# Shaping a nanobody against an archease domain

The target is an archease domain-containing protein from unclassified Elusimicrobiota, possibly just one domain of it. Its site combines an N-terminal strand, part of a helix, and neighboring strands and loops.

Target sequence: MGKEFKTISHTDDLGIVVYGKNLKELFESAAFGMFSLIAKPVKYSKMKFMSVTVTANNTEDLLIAYLNELQHYYSVRKILLRSSKIMFLSENKVSAKITGEEISKHVILNDIKSARYHDLKIVKTRAGYKTEIIFEV

Starting nanobody: QVQLVETGGGLVQPGGSLRLSCTASGFTGGIGNMTWYRQAPGKQRELVAVILVSTNKTNYTDSVRGRFTISRDNTKNMVYLQMNSLKPEDTAVYYCNVESADSWGQGTQVTVSS

Predicted complex (target, then binder):
């Protein structure tokens, strides 16, 4: 299943432009796009299923906090995201079911440390929602 | 629905070369990367090479680094794998994929035997 995003790559910046018909799909596409740029496992291994809940002061901060929680699972627990399904979303809280791979060996594409909070705006469009997310590398 | 067609496989002697091609169509979203995988008899499918679409940055699994080169056609959704210095251990069905699509093509057989 394809997700709605495009990669932004300029001299000093790596990021994505993300689209969603609704905010839940926007969050799902953002997570998928971020992880499509991080790494690929050499061999597919044991799938892990987890629930994640994150809170923040507004929807823009919430999206970034959510992505950074997922990055934390990757960097610390070596769980590479395969998909996410948003179960609950308000302006201040998101709950998701995460499917990921616990991996021992992978090929790194970009050493993304975090999603950047600065200047993120979620824009309403005729087709739904759009945002640009810039990564710290 | 994403459709993937791999071509270019065949029988070669150790030390030989092959060039694989993949045509990908039916996309409804963005493509961040394109990949080659392989599956040898009795083994699980494993990554061979990956290329980022926007930057052409590449990476490889250690067993093929220096021998295989992934590239793409900038004007089409096509990806290539140039395989040099082939070894019997490279014998496998080779598959391409784009952005972790859920479906796979039939693949193309590469057989390296003396």
């Amino acid at each position: 299943m394809g997700k709605e995003f495009k990669t932004i790559s300029h001299t000093d910046d790596l990021g994505i432009v993300v689209y969603g018909k609704n905010l839940k799909e926007l969050f799902e596409s953002a997570a998928f796009g971020m992880f499509s740029l991080i790494a690929k496992p050499v061999k597919y291994s044991k799938m892990k299923f987890m629930s994640v809940t994150v809170t923040a002061n507004n929807t823009e901060d919430l999206l970034i906090a959510y992505l950074n929680e997922l990055q934390h699972y990757y960097s610390v627990r070596k769980i590479l995201l395969r998909s996410s399904k948003i179960m609950f979303l308000s302006e201040n809280k998101v709950s998701a079911k995460i499917t990921g791979e616990e991996i021992s060996k992978h090929v790194i594409l970009n050493d993304i440390k975090s999603a950047r909070y600065h200047d993120l705006k979620i824009v309403k469009t005729r087709a739904g929602y759009k945002t640009e997310i810039i990564f710290e590398v | 629905q994403v459709q993937l067609v791999e071509t270019g496989g065949g029988l070669v002697q150790p030390g030989g070369s092959l060039r694989l091609s993949c045509t990908a169509s039916g996309f409804t979203g963005g493509i961040g990367n394109m990949t080659w995988y392989r599956q040898a008899p009795g083994k699980q499918r494993e990554l061979v090479a990956v290329i980022l679409v926007s930057t052409n940055k590449t990476n490889y699994t250690d067993s093929v680094r220096g021998r295989f080169t992934i590239s793409r056609d900038n004007t089409k959704n096509m990806v290539y794998l140039q395989m040099n210095s082939l070894k019997p251990e490279d014998t496998a069905v080779y598959y391409c994929n784009v952005e972790s699509a859920d479906s796979w093509g039939q693949g193309t057989q590469v057989t390296v035997s003396s």

All structures and binding outcomes here are computed predictions, not laboratory measurements. Numbering runs sequentially along each chain, without an antibody scheme. Every mutation is made in the incumbent, the best binder so far, and residues belong to the binder unless marked as the target's.

## G32->V + L52->F + S54->Y

Is G32->V + L52->F + S54->Y neutral for binding?

Result: No, it is predicted to be highly detrimental. Originally, G32 grazes target F5 and T7, L52 rests on target L109, and S54 meets target T7. The variant cannot be placed reliably. Crowding is plausible, since all three residues grow.

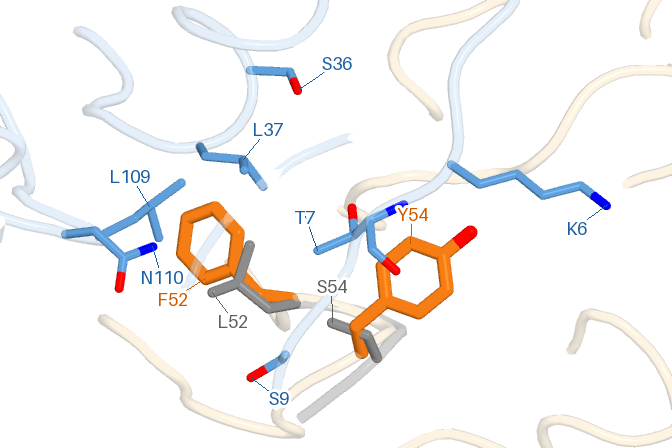
L52->F + S54->Y overlaid on the earlier pose near target T7 and L109, with old side chains gray, new ones orange and target residues blue. Throughout, dashed lines are the polar contacts of just the one model drawn; some don't hold up in repeat predictions, and the text doesn't count them.

## G30->S + L52->I + V53->A + D102->S

How does G30->S + L52->I + V53->A + D102->S change binding?

Result: It severely erodes predicted binding. In the incumbent, G30 shares a backbone hydrogen bond with target K3 and L52 contacts target L109, while V53 and D102 lack steady partners. No dependable pose emerges to show which mutation matters.

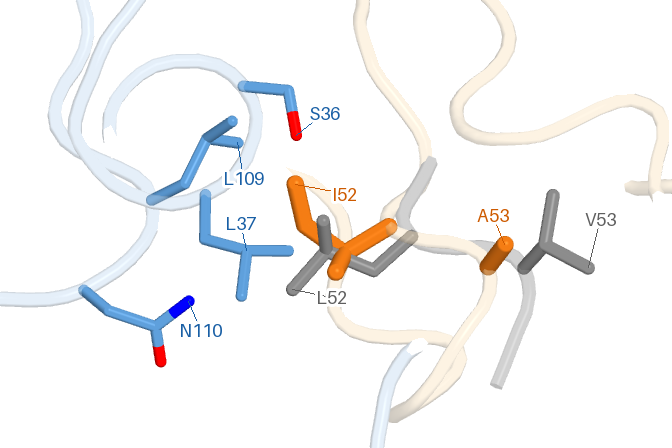
L52->I + V53->A overlaid on the earlier pose near target L37 and L109.

## S54->I

Does the S54->I variant lose affinity?

Result: Yes, predicted affinity falls sharply. The small serine lies against target T7, and with isoleucine the binder finds no convincing position. A branched side chain may fit poorly among these particular neighbors.

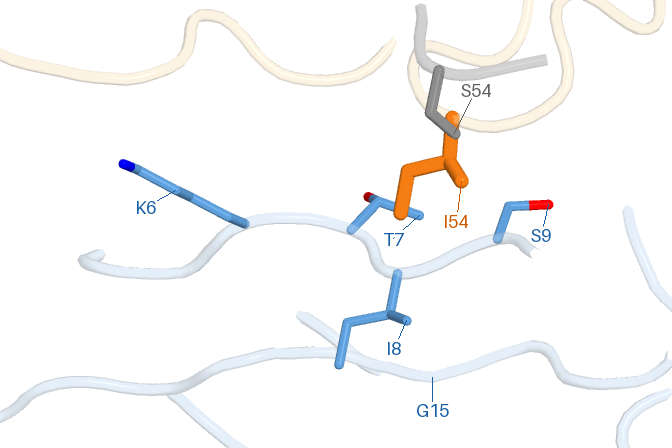
S54->I overlaid on the earlier pose near target T7, I8 and S9.

## N33->R + L52->V + S54->R + E99->D

What would you expect from N33->R + L52->V + S54->R + E99->D?

Result: Expect much weaker binding. All four positions touch the target in the incumbent, with N33 and E99 both hydrogen-bonding to target S36. Two arginines may suit this lysine-rich site poorly, but the pose is too uncertain to tell.

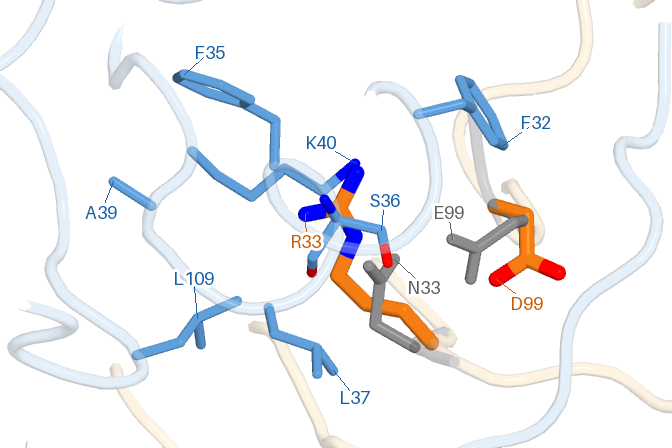
E99->D + N33->R overlaid on the earlier pose near target F32, S36 and K40.

## E99->D

Is E99->D alone a neutral change?

Result: No, modelled binding suffers greatly. E99 lies against target F5 and F32 and hydrogen-bonds to target S36. Aspartate keeps the charge but is one carbon shorter, so it may not reach these partners. The variant has no reliable placement.

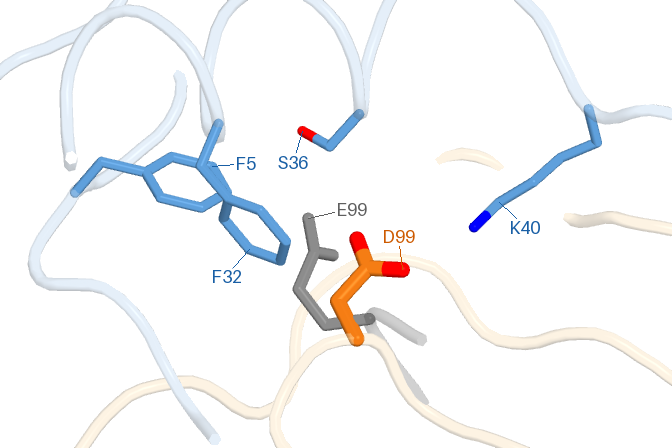
E99->D overlaid on the earlier pose near target F5, F32 and S36.

## G32->V + T35->Y + D102->F

What does G32->V + T35->Y + D102->F do to binding?

Result: It greatly weakens predicted binding. Beforehand, G32 brushes target F5 and T7, T35 brushes target K40, and D102 has no lasting contact. Added bulk may obstruct the fit, though no trustworthy pose confirms this.

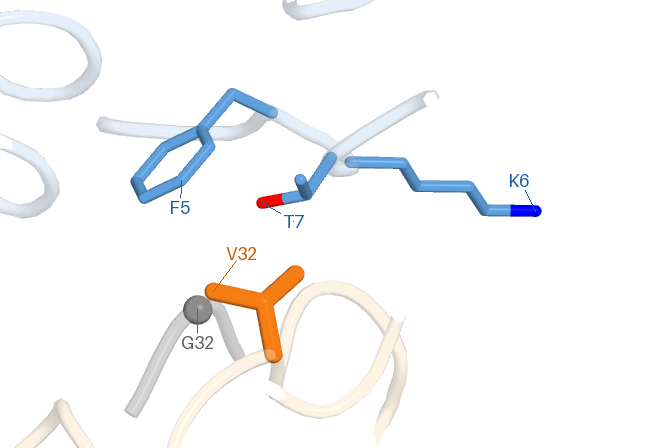
G32->V beside target F5, K6 and T7.

## I31->Q

Does I31->Q cost affinity?

Result: No, predicted affinity is roughly preserved. I31 has no stable partner, whereas glutamine lightly touches target F5 and K6. Elsewhere, S100 loses its hydrogen bond to target K40. The starting design remains the incumbent.

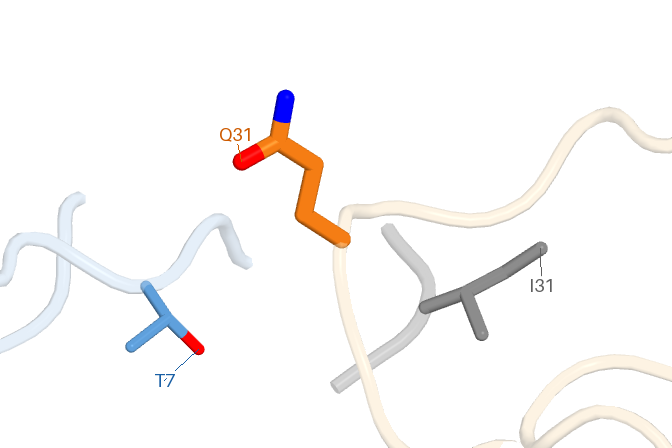
I31->Q beside target T7.

## I31->Q + N59->V + E99->D

What should you expect from I31->Q + N59->V + E99->D?

Result: Expect stronger binding, and this variant becomes the incumbent. Q31 skims target F5, K6 and T7. V59 gives up a hydrogen bond to the backbone of target I108, but keeps target V107 and adds target L109, both hydrophobic. D99 trades glutamate's contacts for a salt bridge with target K40, which loses its bond to S100. Since E99->D is harmful alone, its effect apparently depends on the accompanying mutations.

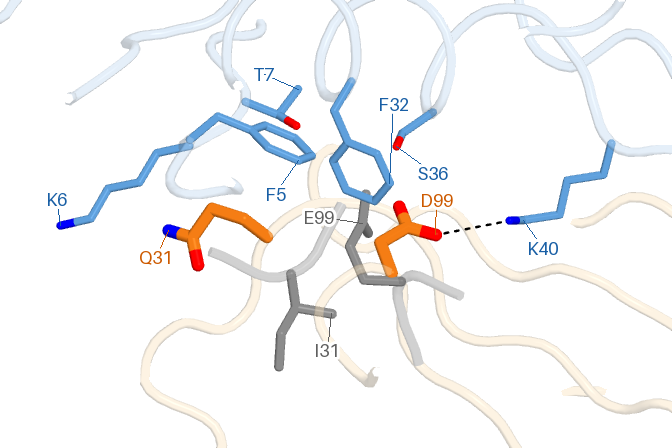
E99->D + I31->Q with target F5, T7, S36 and K40.

## L52->V

Is L52->V neutral as far as binding goes?

Result: No, it is predicted to be detrimental. Leucine leans on target L109, and the shorter valine leaves the pose unresolved. In this setting, the extra reach may be needed.

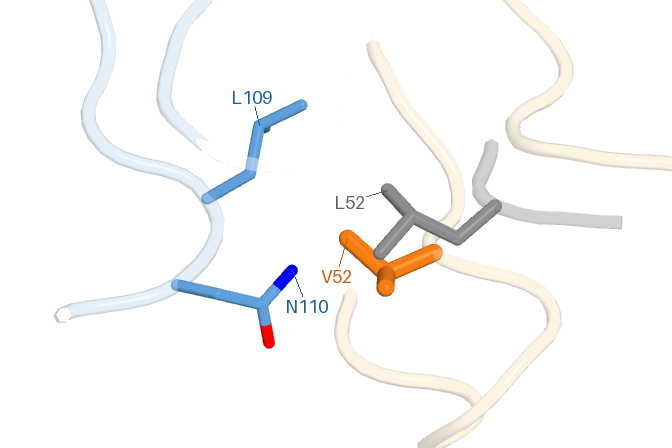
L52->V beside target L109 and N110.

## G30->D

How does G30->D affect binding?

Result: It boosts predicted binding and is carried forward. G30 has no steady contact in the incumbent, while D30 settles against target K6 and shares a backbone hydrogen bond with target T7. Replacing flexible glycine may steady the loop, and a negative charge plausibly suits the nearby lysine.

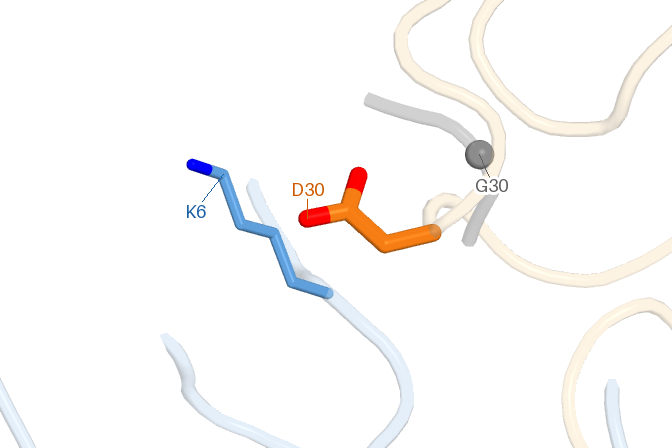
G30->D beside target K6, with the old binder overlaid on the new pose.

## D30->T + N33->H + D102->E

Does D30->T + N33->H + D102->E lower affinity?

Result: Yes, computed affinity drops. T30 only grazes target K6 and lacks the bond to target T7. Position 33 shifts its hydrogen bond from the backbone of target S36 to target K40. S100 also bonds to that lysine, while the D99 salt bridge disappears, possibly a poor exchange. Position 102 stays unengaged.

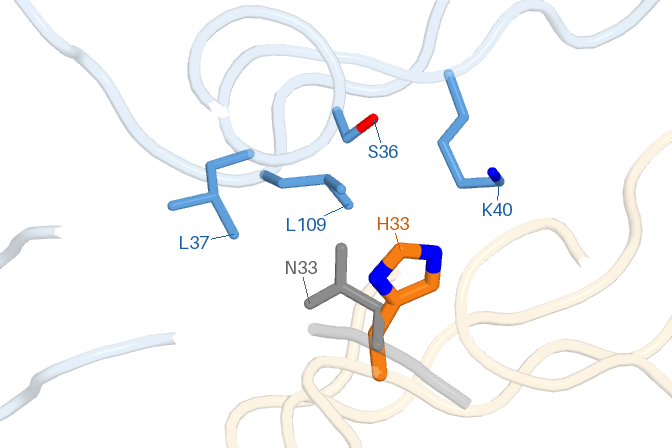
N33->H beside target S36 and K40.

## G32->D + L52->V + S54->I + S100->Y

What would you expect with G32->D + L52->V + S54->I + S100->Y?

Result: Expect tighter binding, and all four mutations join the incumbent. D32 exchanges glycine's backbone hydrogen bond to target T7 for a salt bridge with target K3, which Y100 also brushes. V52 retains target L109, and I54 presses on target S9 and L14, which serine only skimmed.

Elsewhere, T35, Q44 and V53 gain packing against target K40, Y44 and T7 respectively, while N33 loses its bond to target S36. L52->V and S54->I each hurt alone in earlier backgrounds, so they may complement one another, but no variant isolates the pair.

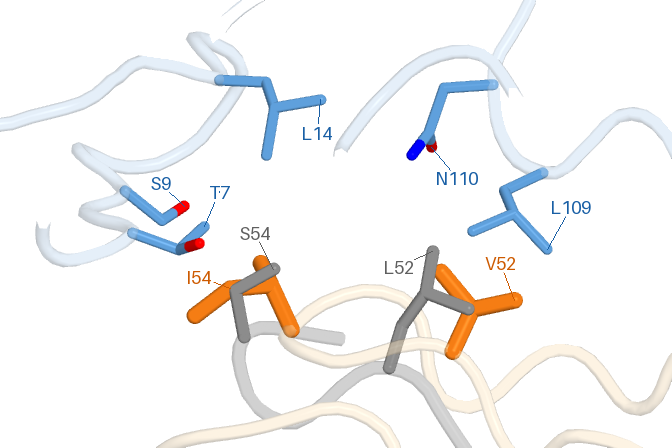
S54->I + L52->V with target S9, L14 and L109.

## I54->V + T55->N + V59->N + Y100->S

Is I54->V + T55->N + V59->N + Y100->S a neutral combination?

Result: No, modelled binding is weaker. N55 and N59 add hydrogen bonds to target N110 and the backbone of target I108. However, V54 swaps target L14 for T7, S100 lacks tyrosine's light contact, and the packing just gained by T35, Q44 and V53 vanishes. The new bonds apparently do not compensate.

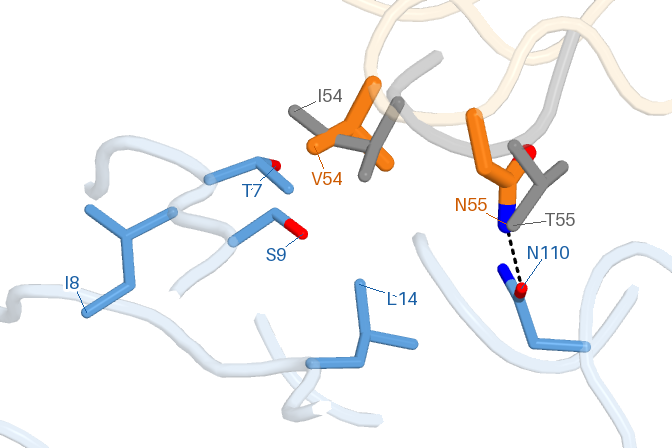
I54->V + T55->N with target T7, S9 and N110.

## N56->G

How does N56->G alter binding?

Result: It sharply reduces predicted binding, leaving no credible pose. N56 has no persistent target partner, so contacts do not explain this. Glycine may loosen the CDR2 loop.

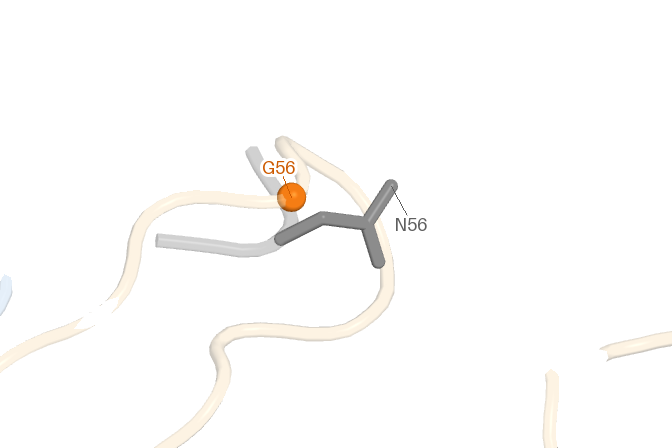
N56->G, with no target residue close enough to draw.

## V50->I + V52->F + K57->R + Y100->V

Does the V50->I + V52->F + K57->R + Y100->V variant lose affinity?

Result: Yes, a large loss is predicted. In the incumbent, V50, V52 and, lightly, K57 touch target L109, while Y100 grazes target K3. Enlarging the first three may overcrowd that leucine, although the variant's placement is uncertain.

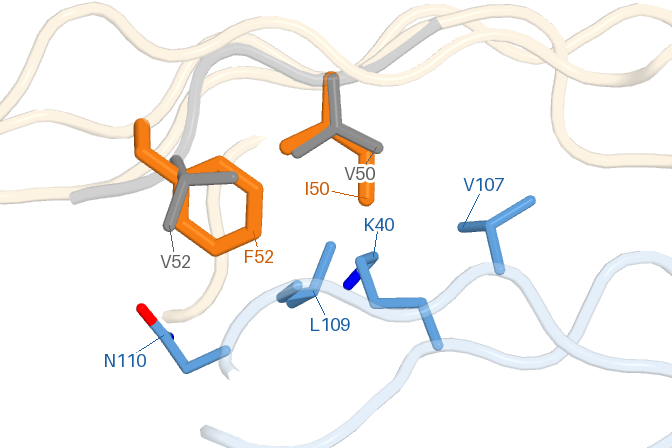
V52->F + V50->I overlaid on the earlier pose near target K40 and L109.

## V53->A

What should you expect from V53->A?

Result: Expect stronger binding, and the mutation is kept. Alanine still contacts target T7, and Q31 gains hydrogen bonds to that threonine, including backbone pairing. T35 and I54 lose their packing against target K40 and S9 respectively. The smaller side chain may let CDR1 settle along the target strand.

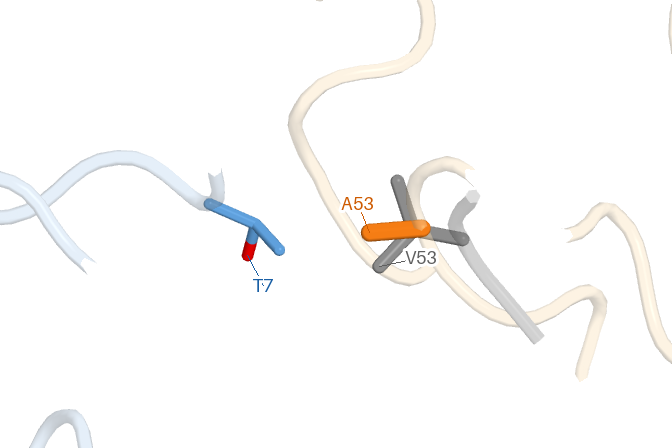
V53->A beside target T7.

## What this target wants

The V53->A variant is the best design overall, carrying G30->D + I31->Q + G32->D + L52->V + V53->A + S54->I + N59->V + E99->D + S100->Y. Its predicted binding is far better than the start's, with moderate confidence in the interface.

Final sequence: QVQLVETGGGLVQPGGSLRLSCTASGFTGDQDNMTWYRQAPGKQRELVAVIVAITNKTVYTDSVRGRFTISRDNTKNMVYLQMNSLKPEDTAVYYCNVDYADSWGQGTQVTVSS

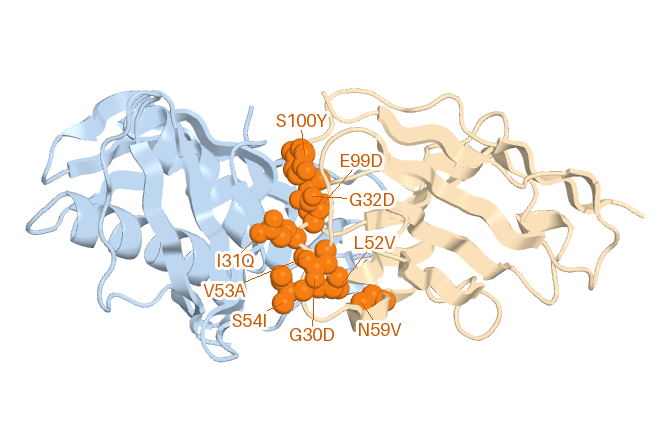
The final complex, with the target pale blue, the binder pale orange and side chains that differ from the start as orange spheres.

The predictions favor acidic side chains facing the target's lysines: in the final complex, D32 pairs with target K6 and D99 with target K40. Polar groups add hydrogen bonds, from Q31 to target T7, N33 to the backbone of target S36, and Y100 to target K6.

They also favor compact hydrophobic residues, with V50, V52 and V59 around target L109, and a small A53 beside I54 at target T7. Framework L47 contacts target K40, V42 and V107 in both the starting and final designs.

The predictions argue against glycine at 56 and, less conclusively because other mutations accompany them, phenylalanine at 52 and tyrosine or arginine at 54. V52, I54 and D99 are favored only in combination, since each lowers predicted binding when introduced alone.